# Refining a minibinder against a halobacterial acyl-CoA thioesterase

The starting design was an 85-residue minibinder whose first strand paired with a strand of an acyl-CoA thioesterase from Halobacteria. All structures and binding changes here were computed, not measured.

Target: MGNAGGGTERDLCITVIFRVMFEHEWKCHWGQVDPAGIAYYPRLVDAMHEAGEEFMESIGISYMDVNEFDMDLPLVAMDMEFRKPVFVGDTISIEVEPDIGTKSLGFDFTARHEDGEIAFEGHEQHVCVDKNKQSMVIPDKVRDPLEEAIE

Starting binder: SMKKPPNPVIILPNGKTLEISMRLDKNGKLRLSIKTSDGDEYAVKEEDLEDFLYDYLIADGYSEDDSRELTKQITAVVKENAKKL

Modelled complex:
Amino acid sequence: MGNAGGGTERDLCITVIFRVMFEHEWKCHWGQVDPAGIAYYPRLVDAMHEAGEEFMESIGISYMDVNEFDMDLPLVAMDMEFRKPVFVGDTISIEVEPDIGTKSLGFDFTARHEDGEIAFEGHEQHVCVDKNKQSMVIPDKVRDPLEEAIE
Amino acid sequence: SMKKPPNPVIILPNGKTLEISMRLDKNGKLRLSIKTSDGDEYAVKEEDLEDFLYDYLIADGYSEDDSRELTKQITAVVKENAKKL
């Protein structure tokens, strides 16, 4: 609780922090559109999923590493909201934000046109499972690079 | 790709935030996306930035004088960060 006319009212300042965001570029090609030249939505689903895979590779976690750890990360839920259409020839940038839980790994996606308008938003939810398909805690070898990427 | 500069996240005196991402469009013009902690996101042209910030801050309850001052501070951060593109 501030006081009236106190010094805190005169110290009008912003605070700035910085966030590193992974972005994956995706270009819409001729074979990915309907007759009106608009991207067919399953192609956007593929692009979103690829962005998550590219993010994981960028932090050193490949599909081969997951296999070596006797673990898997099956997708258990996803959603998308389509905003501005994507036309053949457009390039969009898909921003990936991980949300790591104890046994789960989520990805939030924001895809933007070059003018900054949102093309789509989405989410993928994965659960870490063992060879018996039972949930397990995400191993440190996977957790540590993910937590470092968020910082 | 991870070649882009980090996004500045502006924390306003009232605790609300503006996360600003920026890019050059195909014509080389600076384009901004501003995501607010209220969950809204705006595509903002560089030339509209100051007017957008002022109007947003007025709507958020800041006085005219405070809105002008905060607009100056935020614009300075954006200009400095844009040099990294």

Binder N7, V9 and I11 formed backbone hydrogen bonds with target R19, I17 and T15, respectively. The binder's second helix covered target L12, I14 and V16. Its other strands met the target's E114–I118 loop, beside a salt bridge from binder E41 to target R112.

## 1. P13→V/L70→F

Relative to the starting baseline, P13→V/L70→F was predicted to bind far worse. Binder P13, in a loop, had grazed target L12 and C13, while helical L70 rested against target L12. The variant could not be placed reliably, leaving the cause unclear.

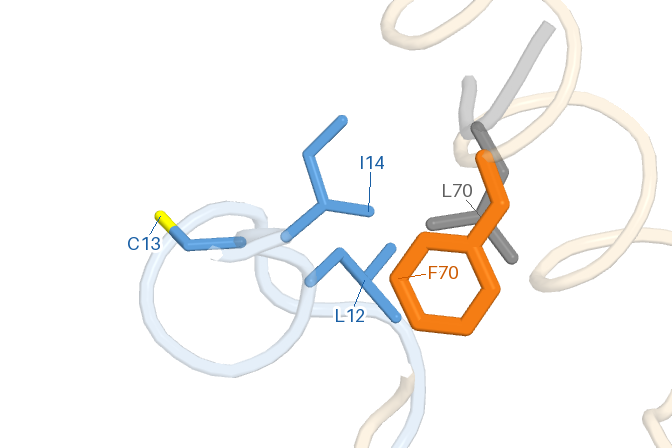
L70→F near target L12, C13 and I14, with the old side chain gray, the new one orange and target residues blue. The close-ups each come from a single predicted structure, whose polar contacts are dashed; the text goes by what most predictions agree on, which may be fewer bonds.

## 2. I10→M/S33→E

The I10→M/S33→E variant bound much more weakly than the baseline in the model. Binder I10 had packed against target I14 and V16, and S33, on the third strand, had hydrogen-bonded to the backbone of target G116. No dependable arrangement emerged, though a longer, negative glutamate may suit that acidic loop poorly.

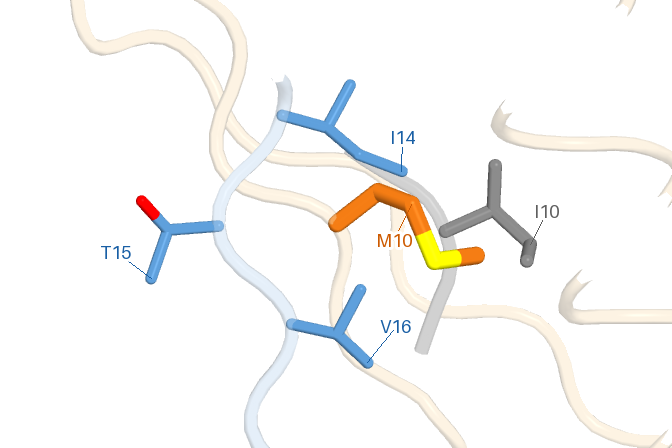
I10→M beside target I14, T15 and V16.

## 3. N7→Y/D66→F

The computed effect of N7→Y/D66→F on binding was negative. Binder Y7 kept the backbone bond to target R19 and added packing against target R19 and M21. In the helix, F66 met target A4 and C13 instead of L12, which also lost touch with binder E69 and L70. Uncovering that leucine may have outweighed the gains.

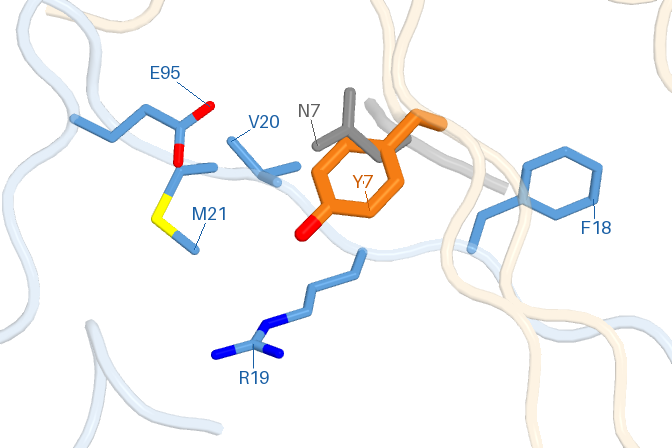
N7→Y beside target R19, M21 and E95.

## 4. V9→I

Under V9→I, predicted affinity went up, and this variant became the baseline. Like valine, binder I9 bonded to the backbone of target I17 and lay against target I17 and R19, although binder E19 lost its packing against that arginine. These contacts do not explain the gain. Isoleucine retains the β-branching that favors strands, and its extra carbon may fill the space better.

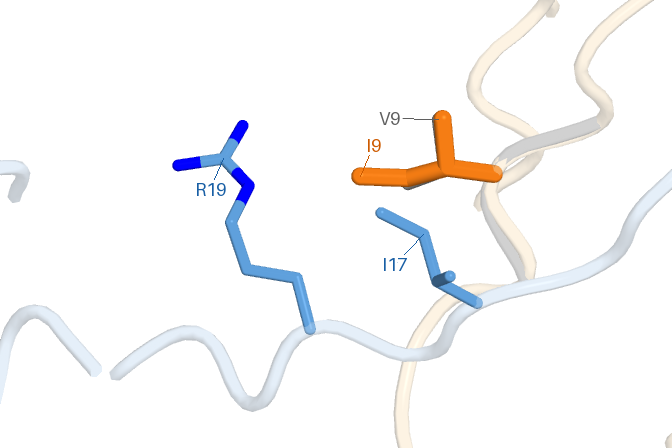
V9→I beside target I17 and R19.

## 5. N7→D/D66→Y

Relative to the new baseline, N7→D/D66→Y was expected to bind far worse. Binder N7 had paired with target R19, and D66 had touched target L12, but the variant's placement was uncertain. Both aromatic replacements at position 66 accompanied losses, suggesting limited room, although each came with a change at position 7.

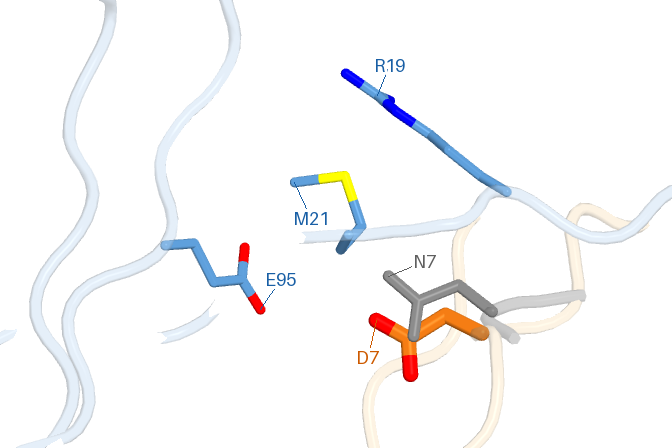
N7→D near target R19, M21 and E95.

## 6. K26→R/E41→I

Modelled binding was much weaker for K26→R/E41→I than for the baseline. Binder R26 turned a glancing loop contact with target E114 into a salt bridge. On the fourth strand, I41 still touched target I118 but could not pair with the charge of target R112. The lost bridge may have mattered more than the new one.

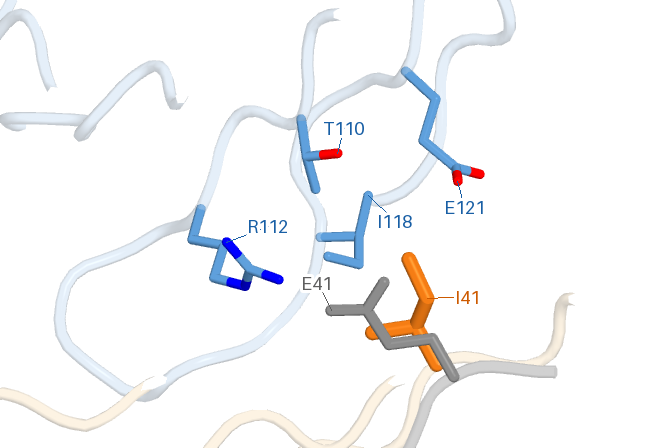
E41→I beside target R112 and I118.

## 7. D25→L/E41→D

Computed against the baseline, D25→L/E41→D was strongly negative for binding. Binder L25, on the second strand, packed against target E114, which aspartate had only brushed. Binder D41 preserved the bridge to target R112 and the contact with target I118. The contacts offer no clear reason for the loss.

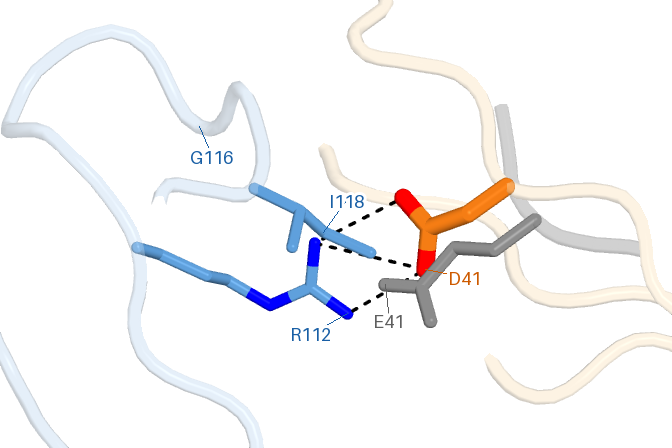
E41→D near target R112, G116 and I118.

## 8. I9→R/K26→N

Under I9→R/K26→N, predicted affinity fell sharply. Binder I9 had sat against target I17 and R19, whereas K26 scarcely reached target E114. No trustworthy complex was obtained, but replacing a hydrophobic side chain with a positive one beside a target arginine is a plausible cause.

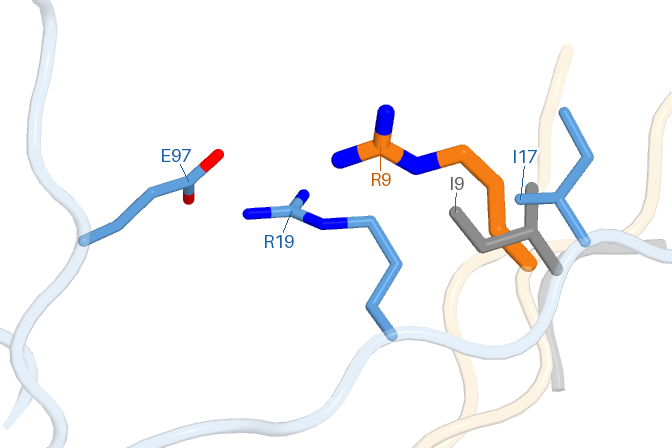
I9→R near target I17, R19 and E97.

## 9. P5→K/P6→E

Relative to the baseline, P5→K/P6→E was predicted to bind better, and both substitutions were carried forward with I9. Binder P5 had made no lasting contact; K5 formed a backbone hydrogen bond with target M21 and a salt bridge with target E23. Binder E6 kept proline's contact with target F18 but not V20, and binder S1 and M2 reached target H24. Proline lacks a backbone amide hydrogen and interrupts strands, so removing the pair probably let the strand pairing extend.

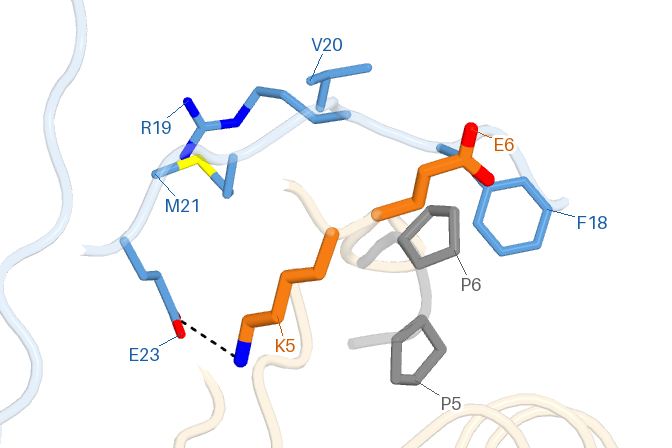
P5→K/P6→E along target F18, V20, M21 and E23.

## 10. I11→L/A43→D

The I11→L/A43→D variant bound more weakly than the baseline in the model. Binder L11 retained the backbone bond to target T15 but lost isoleucine's packing against target I17. Binder A43, on the fourth strand, had nestled against target G116 and E117, whereas D43 only skimmed target D115. Repulsion from this acidic loop may have contributed.

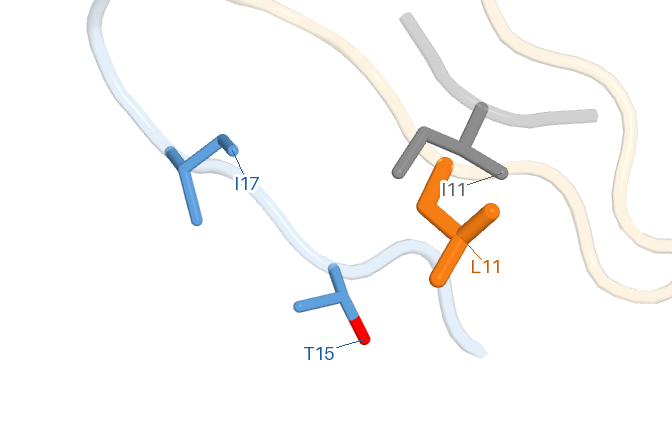
I11→L beside target T15 and I17.

## 11. M2→N/P8→F

The computed outcome of M2→N/P8→F was roughly flat for binding, so the baseline stayed. Binder N2 exchanged some of methionine's broad packing for hydrogen bonds to target H24 and E54, and binder S1 paired with the backbone of target E25. Binder F8 added target V16 to proline's contact with F18, but binder K4 and E6 lost packing. Gains and losses may have cancelled.

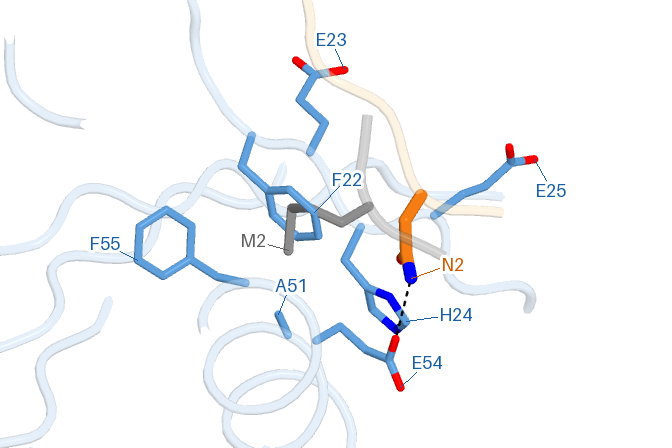
M2→N among target F22, H24, E25 and E54.

## 12. M2→N/E41→D

Under M2→N/E41→D, predicted affinity rose, and both substitutions entered the baseline. Binder N2 again traded packing for hydrogen bonds to target H24 and E54, while S1 bonded to target E25. The shorter binder D41 maintained the bridge to target R112. The polar network at the binder's tip may explain the gain, but neither substitution was tested alone, and neither had brought an improvement with its earlier partner.

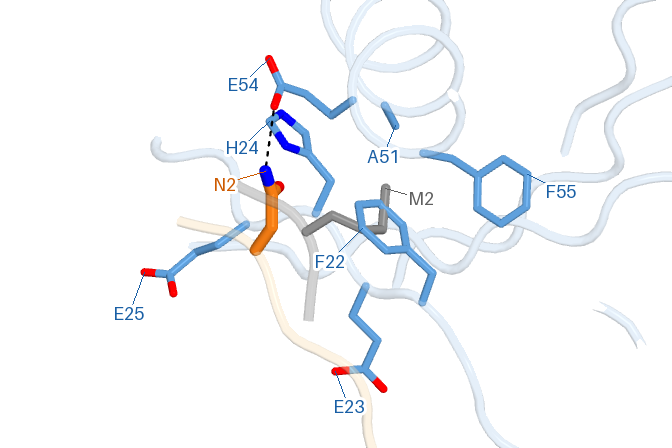
M2→N near target F22, H24, E25 and E54.

## 13. P8→V/A43→K

Relative to this baseline, P8→V/A43→K was expected to bind far worse. Binder V8 touched target F18 as proline had, and K43 added salt bridges to target D115 and E117. However, binder R31 left target D115, binder K4 left target F22, and binder K35 approached the like-charged target R112. The new bridges may have come at the expense of the surrounding fit.

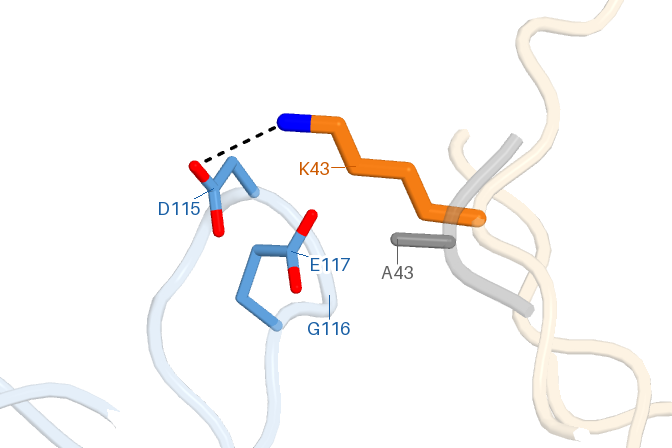
A43→K against target D115, G116 and E117.

## 14. Q73→Y

The Q73→Y variant and the baseline bound about equally in the model, and glutamine was retained. From the helix, binder Q73 had hydrogen-bonded to the backbone of target L12 and I14. Tyrosine gave up those bonds, kept the packing against target I14 and reached target V16, apparently an even exchange.

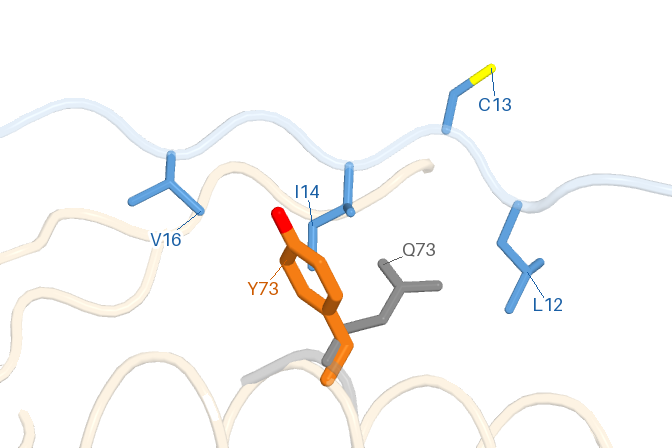
Q73→Y beside target L12, I14 and V16.

## 15. E6→Y/R23→W

The computed effect of E6→Y/R23→W on binding was strongly negative. Binder Y6 firmed up a marginal contact with target V20. On the second strand, W23 removed a positive charge near target R112, bonded to the backbone of target E114 and lay against target G116. Binder S33 lost its bond to that glycine, perhaps through crowding by the indole, and binder S1 and K4 also lost contacts.

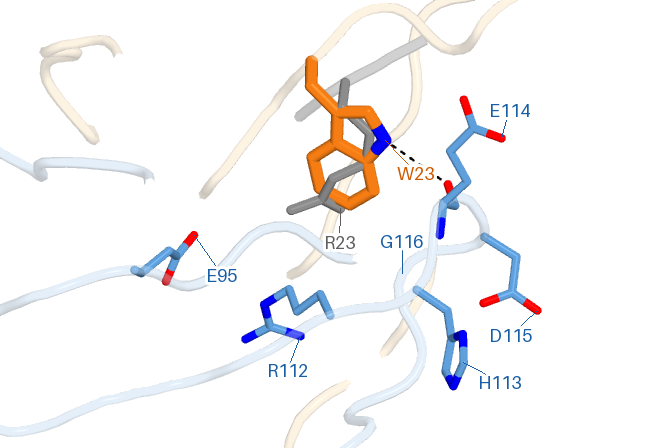
R23→W near target R112, E114 and G116.

## 16. N2→M/A43→V

Under N2→M/A43→V, predicted affinity went down. Binder M2 regained broad packing, including target F55 and S58, but the asparagine's hydrogen bonds disappeared, as did those from binder S1 to target E25. Binder V43 touched target G116 and E117 as alanine had, while binder K35 again neared target R112. Either the lost polar network or the added bulk could be responsible.

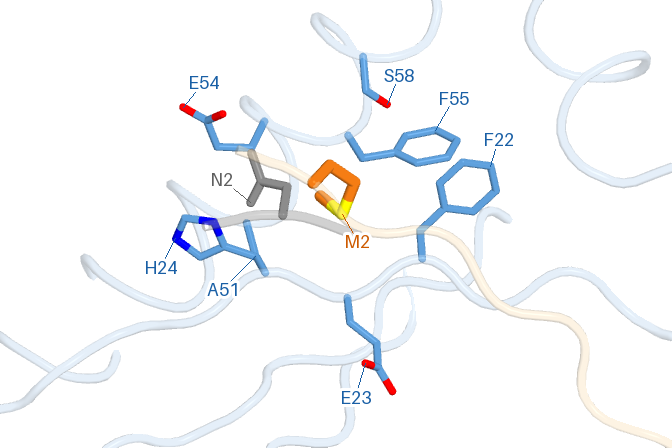
N2→M among target H24, E54, F55 and S58.

## The final design and the target's preferences

The best design was variant 12, carrying M2→N/P5→K/P6→E/V9→I/E41→D. It was predicted to bind far better than the start, with a confidently modelled interface.

Final binder: SNKKKENPIIILPNGKTLEISMRLDKNGKLRLSIKTSDGDDYAVKEEDLEDFLYDYLIADGYSEDDSRELTKQITAVVKENAKKL

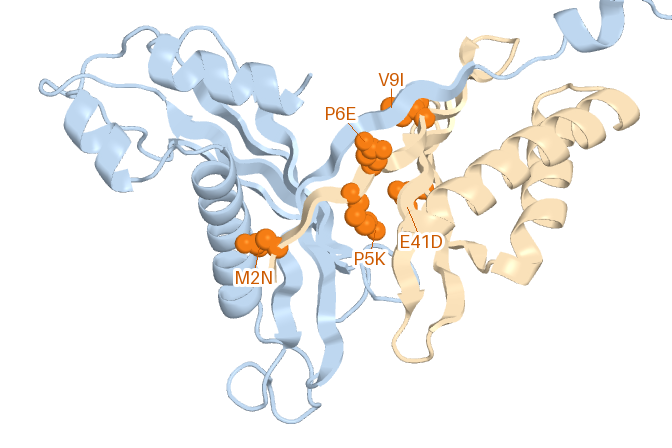
The final complex, with the target pale blue, the binder pale orange and side chains that differ from the start as orange spheres.

The predictions favor a long binder strand whose odd positions from 1 to 11 pair with the target backbone from E25 to T15. Isoleucine at position 9 has the clearest support, as the only improvement made by a single substitution. Paired substitutions suggest a hydrogen-bonding asparagine at 2, lysine and glutamate in place of prolines at 5 and 6, and keeping isoleucine at 10 and 11.

Beside that strand, the predictions favor a helix covering target L12, I14 and V16, an acidic binder residue 41 facing target R112, and small side chains at binder 33 and 43 against target G116. They disfavor variants with arginine at 9, aromatics at 66 or 70, tryptophan at 23, or added bulk or charge at 33 and 43, although each of these was tested only alongside another substitution.